Shaping a nanobody against Mycoplasma SmpB

The target was Mycoplasma SmpB, the SsrA-binding protein that works with tmRNA to rescue stalled bacterial ribosomes. The nanobody's site spanned several strands, their neighboring loops and parts of helices.

Target sequence: MAKVIAKNPLARWNFDLLETYQAGLVLEGWEVKSIRQKKVDLRGAYCLFRKQELYVVNMHVDRYMNAEGNEKRDRKLLLKKQELRKLALSQKMRGLTIVPVTLTLSPRGLVKLTIALGRGKSKFDKREKIKERDQLRQNRSYF

Starting nanobody: QVQLVESGGGLVQPGRSLRLSCAASGYTIRGRLLAWYRQAPGKQRELVASILNARYTFYADSVKGRFTISRDNGKNTVYLQMNSLKPEDTAVYYCNVAALGYWGQGTQVTVSS

Predicted starting complex, target first:
Amino acid sequence: MAKVIAKNPLARWNFDLLETYQAGLVLEGWEVKSIRQKKVDLRGAYCLFRKQELYVVNMHVDRYMNAEGNEKRDRKLLLKKQELRKLALSQKMRGLTIVPVTLTLSPRGLVKLTIALGRGKSKFDKREKIKERDQLRQNRSYF
Amino acid sequence: QVQLVESGGGLVQPGRSLRLSCAASGYTIRGRLLAWYRQAPGKQRELVASILNARYTFYADSVKGRFTISRDNGKNTVYLQMNSLKPEDTAVYYCNVAALGYWGQGTQVTVSS
Repeated sequence: MAKVIAKNPLARWNFDLLETYQAGLVLEGWEVKSIRQKKVDLRGAYCLFRKQELYVVNMHVDRYMNAEGNEKRDRKLLLKKQELRKLALSQKMRGLTIVPVTLTLSPRGLVKLTIALGRGKSKFDKREKIKERDQLRQNRSYF
Repeated sequence: QVQLVESGGGLVQPGRSLRLSCAASGYTIRGRLLAWYRQAPGKQRELVASILNARYTFYADSVKGRFTISRDNGKNTVYLQMNSLKPEDTAVYYCNVAALGYWGQGTQVTVSS
């Protein structure tokens, strides 16, 4: 049974989540130790492609003791080639964002990241339209 | 055909301000996560700021309090207001729609005495 390490509380608040995938991550030893202590923050993280590889960006992992390293470095995600092709096509053709949802630790100690294709929620739904009209000068941009 | 065009860069003295713009055409930015990245010579491209909406914005620690990302969905444009510029901010700045992976030509910002 996988242990939940972190959730991205902003994912479902800000996106309509569609297809999900489970990915591995390329991690340094100190990062694994910090993740096992739940010293990780997924808020504001997202995924993007670079050179046909998928990376999670803006994922924070606290330093472990005296480790040297970048706490917010881009981290390569490990997925099957066909999953990467599917994600890349969906992102480009449907204009979706790839959003990290949940970080888990397997019983064998493998770190896994659940990611989802997401569509940003409109601020102009019925309830948000009222708020936007009242916030004329506070919110010059939305989404 | 989708295009992202960055503008507003230049040569400025430390402490001054610049406002970068990124206009999108052929693609509606509403509902999309937008970001500014920068790349200094010999360094990897790094995230500067990102925005989905007013409640979903993030900044690199090195620019917090000095830079403000914003968007105007009506003009299909994302902005980066850069105040209190430092020599360390010298880089080519790129805008990005996270869903599309586009990297335009960028706009050069140089902060020098």

All structures and binding effects described here were predicted by computer, and none was measured. Each round tested a change on the incumbent, the best design up to then, and only favored changes were carried forward. Residues are numbered sequentially along each chain, not by an antibody scheme.

1. Y56->N, in the binder's CDR2, was disfavored by the calculation. The tyrosine had rested against target L10, N14, F15 and G44, and with asparagine the binder could not be placed reliably. A small polar amide was probably a poor substitute for a ring on this partly hydrophobic patch.

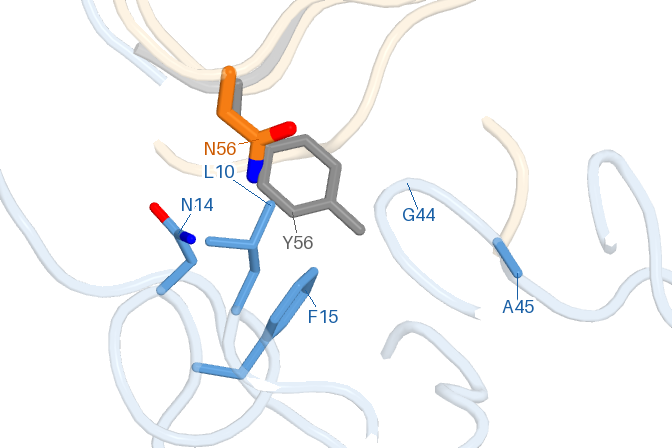
Y56->N laid onto the earlier pose, with the old side chain in gray, the new one in orange and target L10, N14, F15, G44 and A45 in blue. Each close-up shows one of several predicted models, with close polar atoms joined by dashes; a bond that most other predictions lack is treated as absent in the text.

2. L100->G, in CDR3, was favored and became the incumbent. Leucine had only grazed target Q91 and K92, whereas glycine formed backbone-to-backbone hydrogen bonds with target Q91 and L96. The binder shifted, giving up the backbone bond from its G31 to target G120 and the packing of its R32 against target G95. Removing the side chain plausibly let the CDR3 backbone approach more closely.

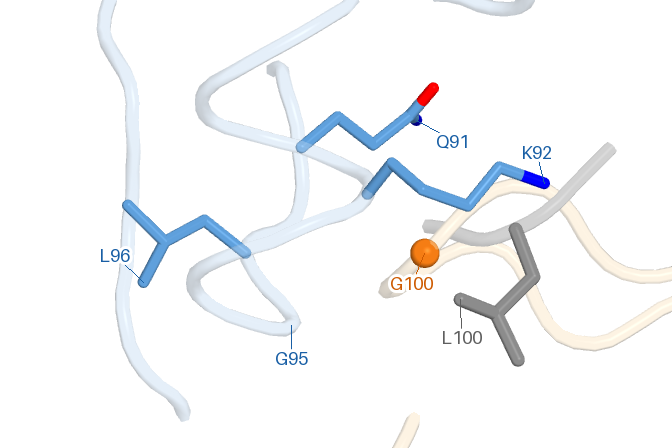
L100->G beside target Q91, K92, G95 and L96.

3. The calculation strongly disfavored G100->W. Where glycine had bonded to the backbone of target Q91 and L96, tryptophan left no dependable model of the complex. The bulky indole may have blocked that close approach.

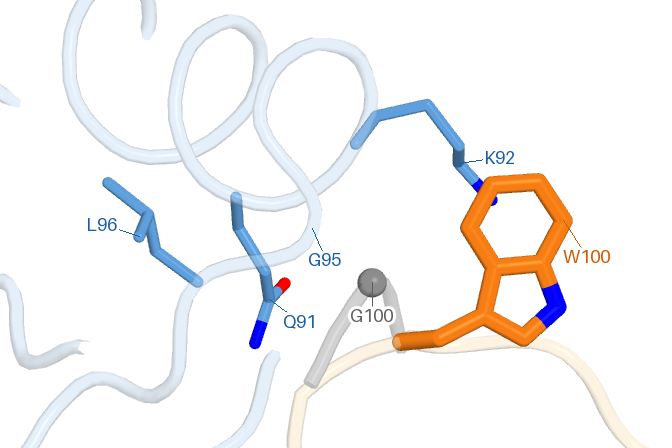
G100->W laid onto the earlier pose, near target Q91, K92, G95 and L96.

4. G100->T was disfavored, so glycine stayed. Threonine lost the backbone bonds and merely brushed target Q91. In the shifted pose, binder R32 regained target G95 and the backbone of binder A99 bonded to target Q91, apparently without making up the loss. Even a modest side chain seemed unwelcome here.

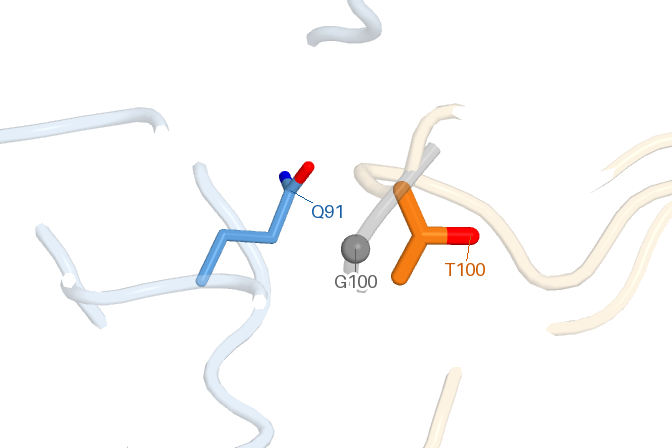
G100->T and target Q91, with the old binder laid onto the new pose.

5. A98->G, also in CDR3, was disfavored. The backbone hydrogen bond to target Q91 survived, but the methyl group's contact with target Y46 vanished, as did the bond from binder G100 to target L96. Binder A99 picked up contacts with target Y46 and Q91, and binder Y56 bonded to the backbone of target A45. The lost packing, or a floppier loop, may have outweighed those gains.

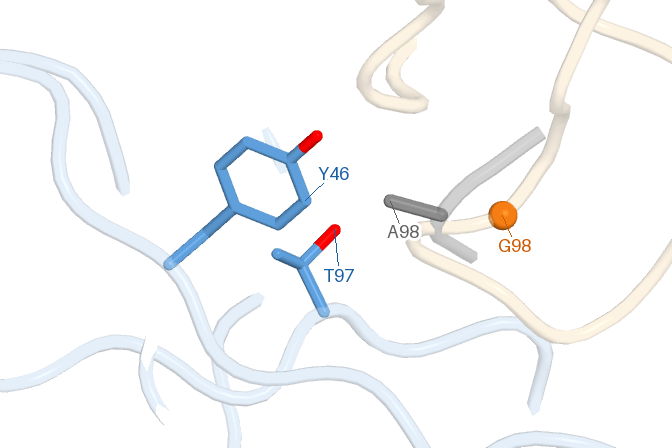
A98->G beside target Y46 and T97.

6. In CDR1, A35->Y was heavily disfavored by the calculation. Alanine had sat just within reach of target Y46, and the tyrosine variant had no trustworthy placement. That light contact probably did not mean there was room for a ring.

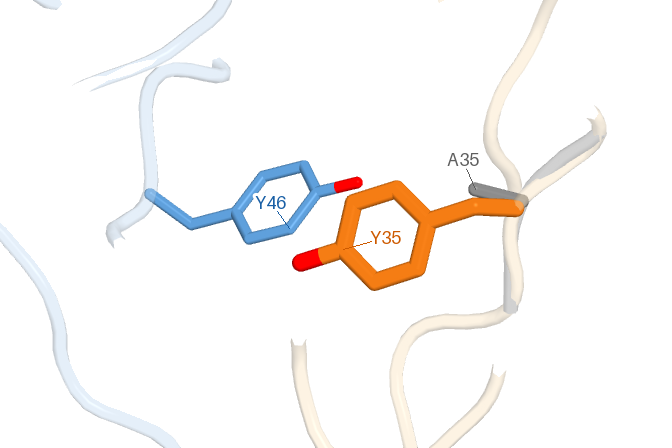
A35->Y laid onto the earlier pose, next to target Y46.

7. N53->L, in CDR2, was disfavored by a wide margin. Asparagine had hydrogen-bonded to target N14, and with leucine the pose became uncertain. Leucine is similar in size but its side chain cannot hydrogen-bond, which suggested that the polar link mattered.

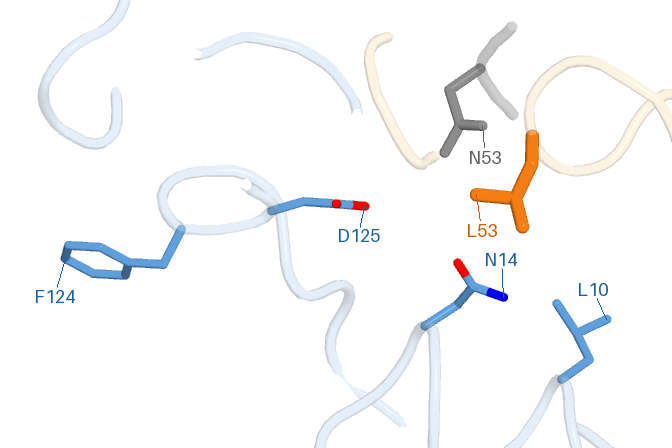
N53->L with target L10, N14, F124 and D125.

8. The calculation strongly disfavored N53->W. The amide that had partnered target N14 was gone, and again no reliable complex emerged. A larger surface apparently could not replace a well-placed hydrogen bond.

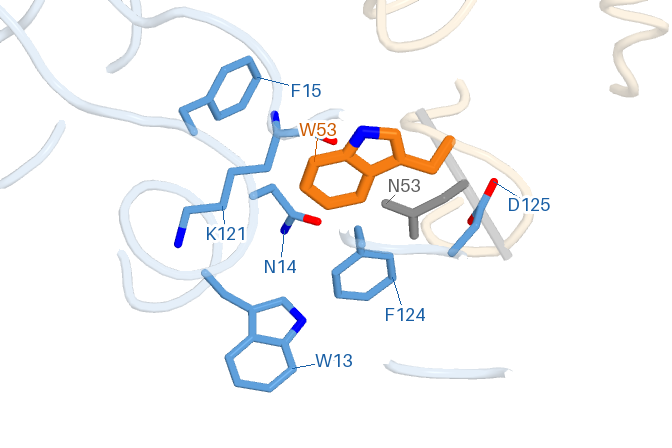
N53->W laid onto the earlier pose, among target W13, N14, F15, K121, F124 and D125.

9. A98->N was favored and joined G100 in the incumbent. Asparagine kept alanine's contact with target Y46 and its backbone bond to target Q91, while adding hydrogen bonds to Q91 and the backbone of target C47. As the pose moved, binder L47 met target Y46, binder A99 met target G95, and binder Y56 bonded to the backbone of target A45, though binder G100 lost its bond to target L96. Together with round 5, this suggested a place for a compact side chain that could both pack and hydrogen-bond.

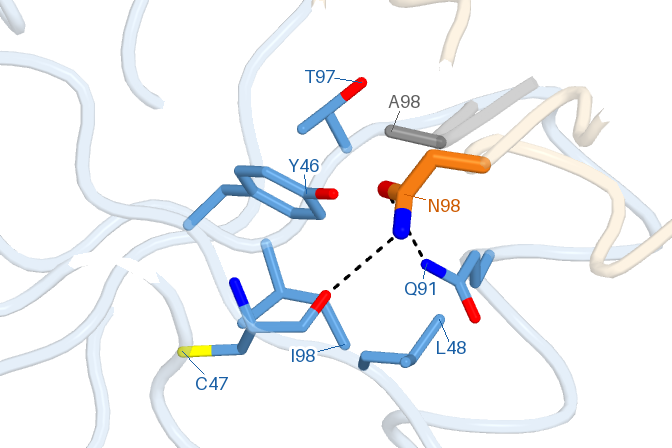
A98->N among target Y46, C47, L48, Q91, T97 and I98.

10. R32->L, in CDR1, was disfavored. Both side chains made only glancing contact with target G95, so the contacts did not explain the result.

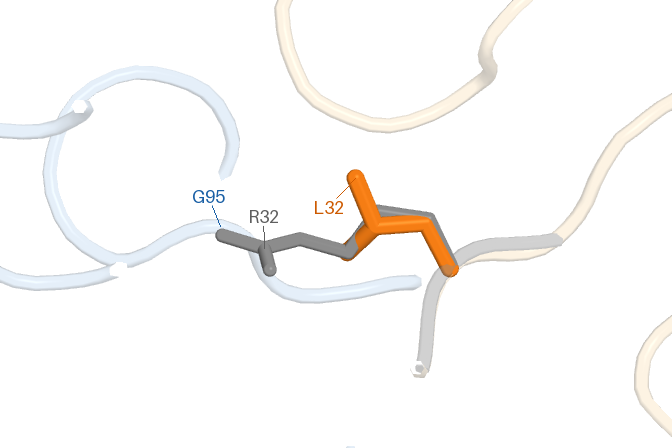
R32->L and target G95, with the old binder laid onto the new pose.

11. The calculation disfavored L52->V in CDR2. Leucine had lain against target N14 and F15, while valine reached only F15. Both are hydrophobic, so the shorter reach was the likely cost.

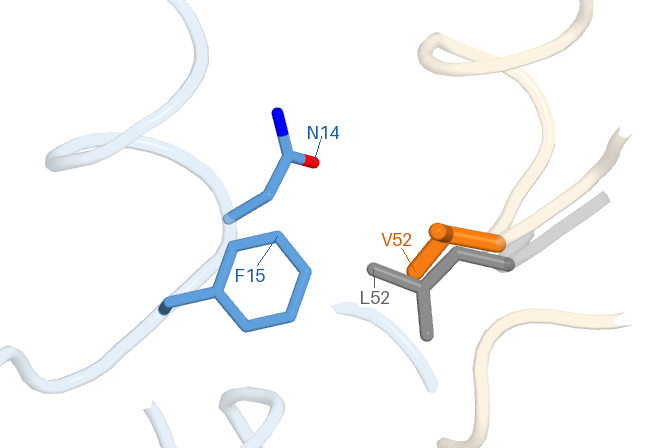
L52->V beside target N14 and F15.

12. A35->F was strongly disfavored. Alanine's faint contact with target Y46 gave way to a complex that could not be modelled with confidence. Since phenylalanine fared like tyrosine in round 6, the trouble was probably the ring's bulk rather than the hydroxyl.

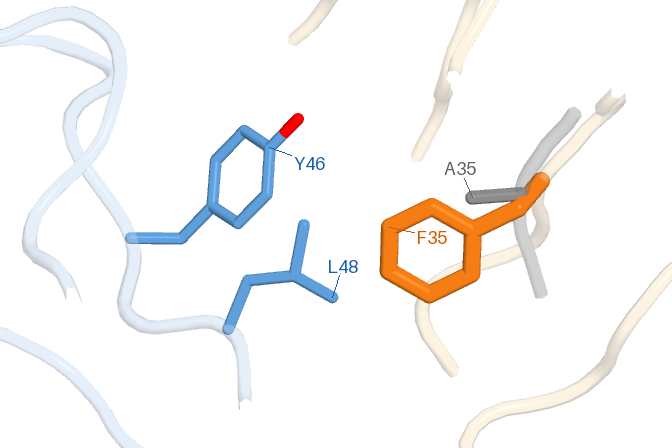
A35->F beside target Y46 and L48.

13. Y56->W was favored by the calculation and entered the incumbent. Tryptophan stayed against target L10, F15 and G44, but dropped tyrosine's contact with target N14 and its bond to the backbone of target A45. Binder N98 also lost its side-chain bond to target Q91, and binder A99 left target G95. These losses did not explain a gain, but the broader ring may have covered the hydrophobic patch better, in keeping with round 1.

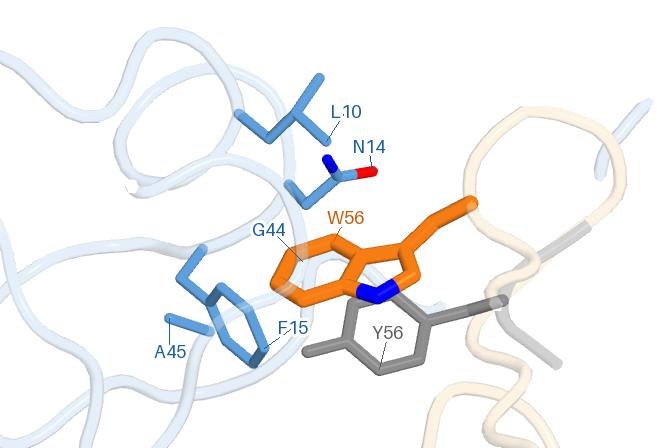
Y56->W with target L10, N14, F15, G44 and A45.

14. G31->A, in CDR1, was disfavored. Glycine had skimmed target G120, and alanine settled against target S122. Binder K64 no longer sat near the similarly charged target K72, but binder N98 lost its bond to the backbone of target C47, which may have mattered more.

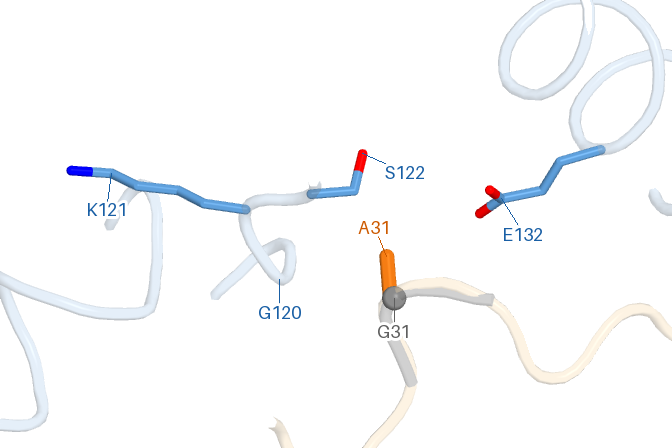
G31->A near target G120, K121, S122 and E132, with the old binder laid onto the new pose.

15. The calculation disfavored Y102->W in CDR3. Either ring hardly reached target K92, yet the pose moved. Binder N98 traded its contacts with target Y46 and C47 for hydrogen bonds to target T97 and the backbones of target Q91 and L96, and binder G100 lost its backbone bond to Q91. The cost seemed to come indirectly, through the seating of CDR3.

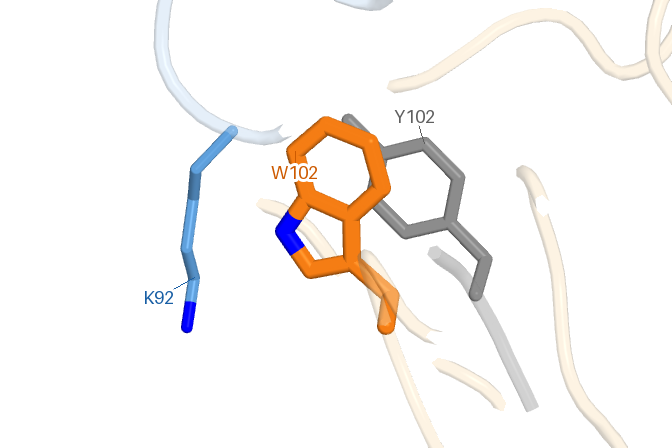
Y102->W beside target K92.

16. Y102->Q was sharply disfavored. Contact with target K92 remained marginal, and the binder shifted again. Its N98 left target Y46 and C47 to bond with target T97 and the backbone of target G95, its L47 gained target V57, and its G100 lost the bond to target Q91. Both replacements disturbed the same links, so tyrosine may have helped hold the loop in position.

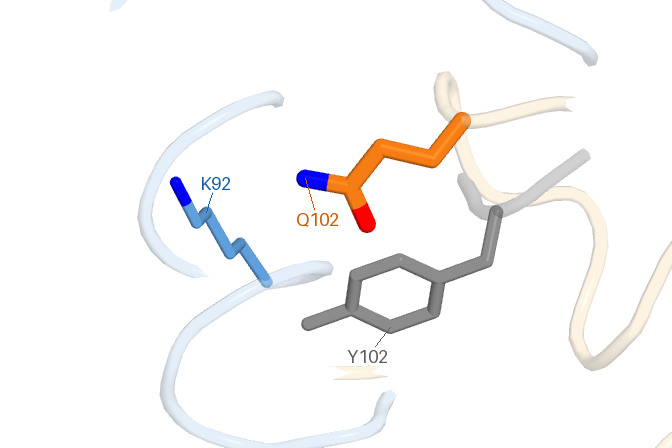
Y102->Q and target K92, with the old binder laid onto the new pose.

The best design carried Y56->W + A98->N + L100->G. The calculation strongly favored it over the start, and its interface was predicted with confidence.

Final nanobody: QVQLVESGGGLVQPGRSLRLSCAASGYTIRGRLLAWYRQAPGKQRELVASILNARWTFYADSVKGRFTISRDNGKNTVYLQMNSLKPEDTAVYYCNVNAGGYWGQGTQVTVSS

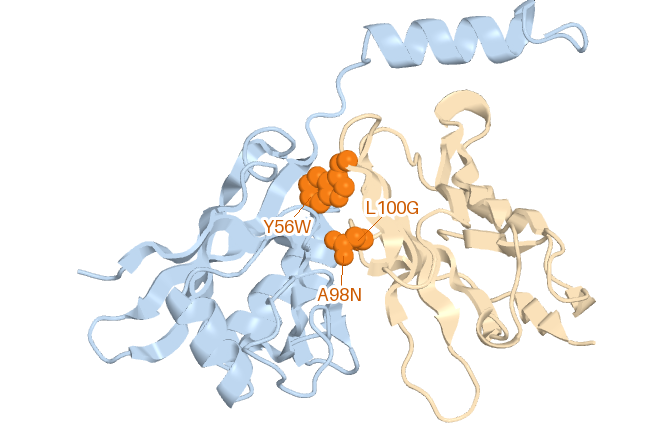
The final complex, with the target in pale blue, the binder in pale orange and side chains that differ from the start as orange spheres.

Against this site, the predictions favored a CDR2 that covered target L10, F15 and G44 with large hydrophobic side chains: binder W56, a full-length L52 and the untested F58. Beside them, binder N53 supplied an amide for target N14. In CDR3, they favored asparagine at 98, lying against target Y46 and bonding to the backbone of target C47, and glycine at 100, pairing with the backbone of target Q91. Binder L33, Y37, L47 and W103 covered the strand surface at target Y46 and L48, and binder D61 formed a salt bridge with target K72, though none of these was varied.

The predictions argued against aromatic rings at binder position 35, side chains at 100, hydrophobic replacements at 53 and smaller residues at 52, 56 or 98. They also favored keeping binder G31, R32 and Y102, showing that a residue with little direct contact was not necessarily free to change.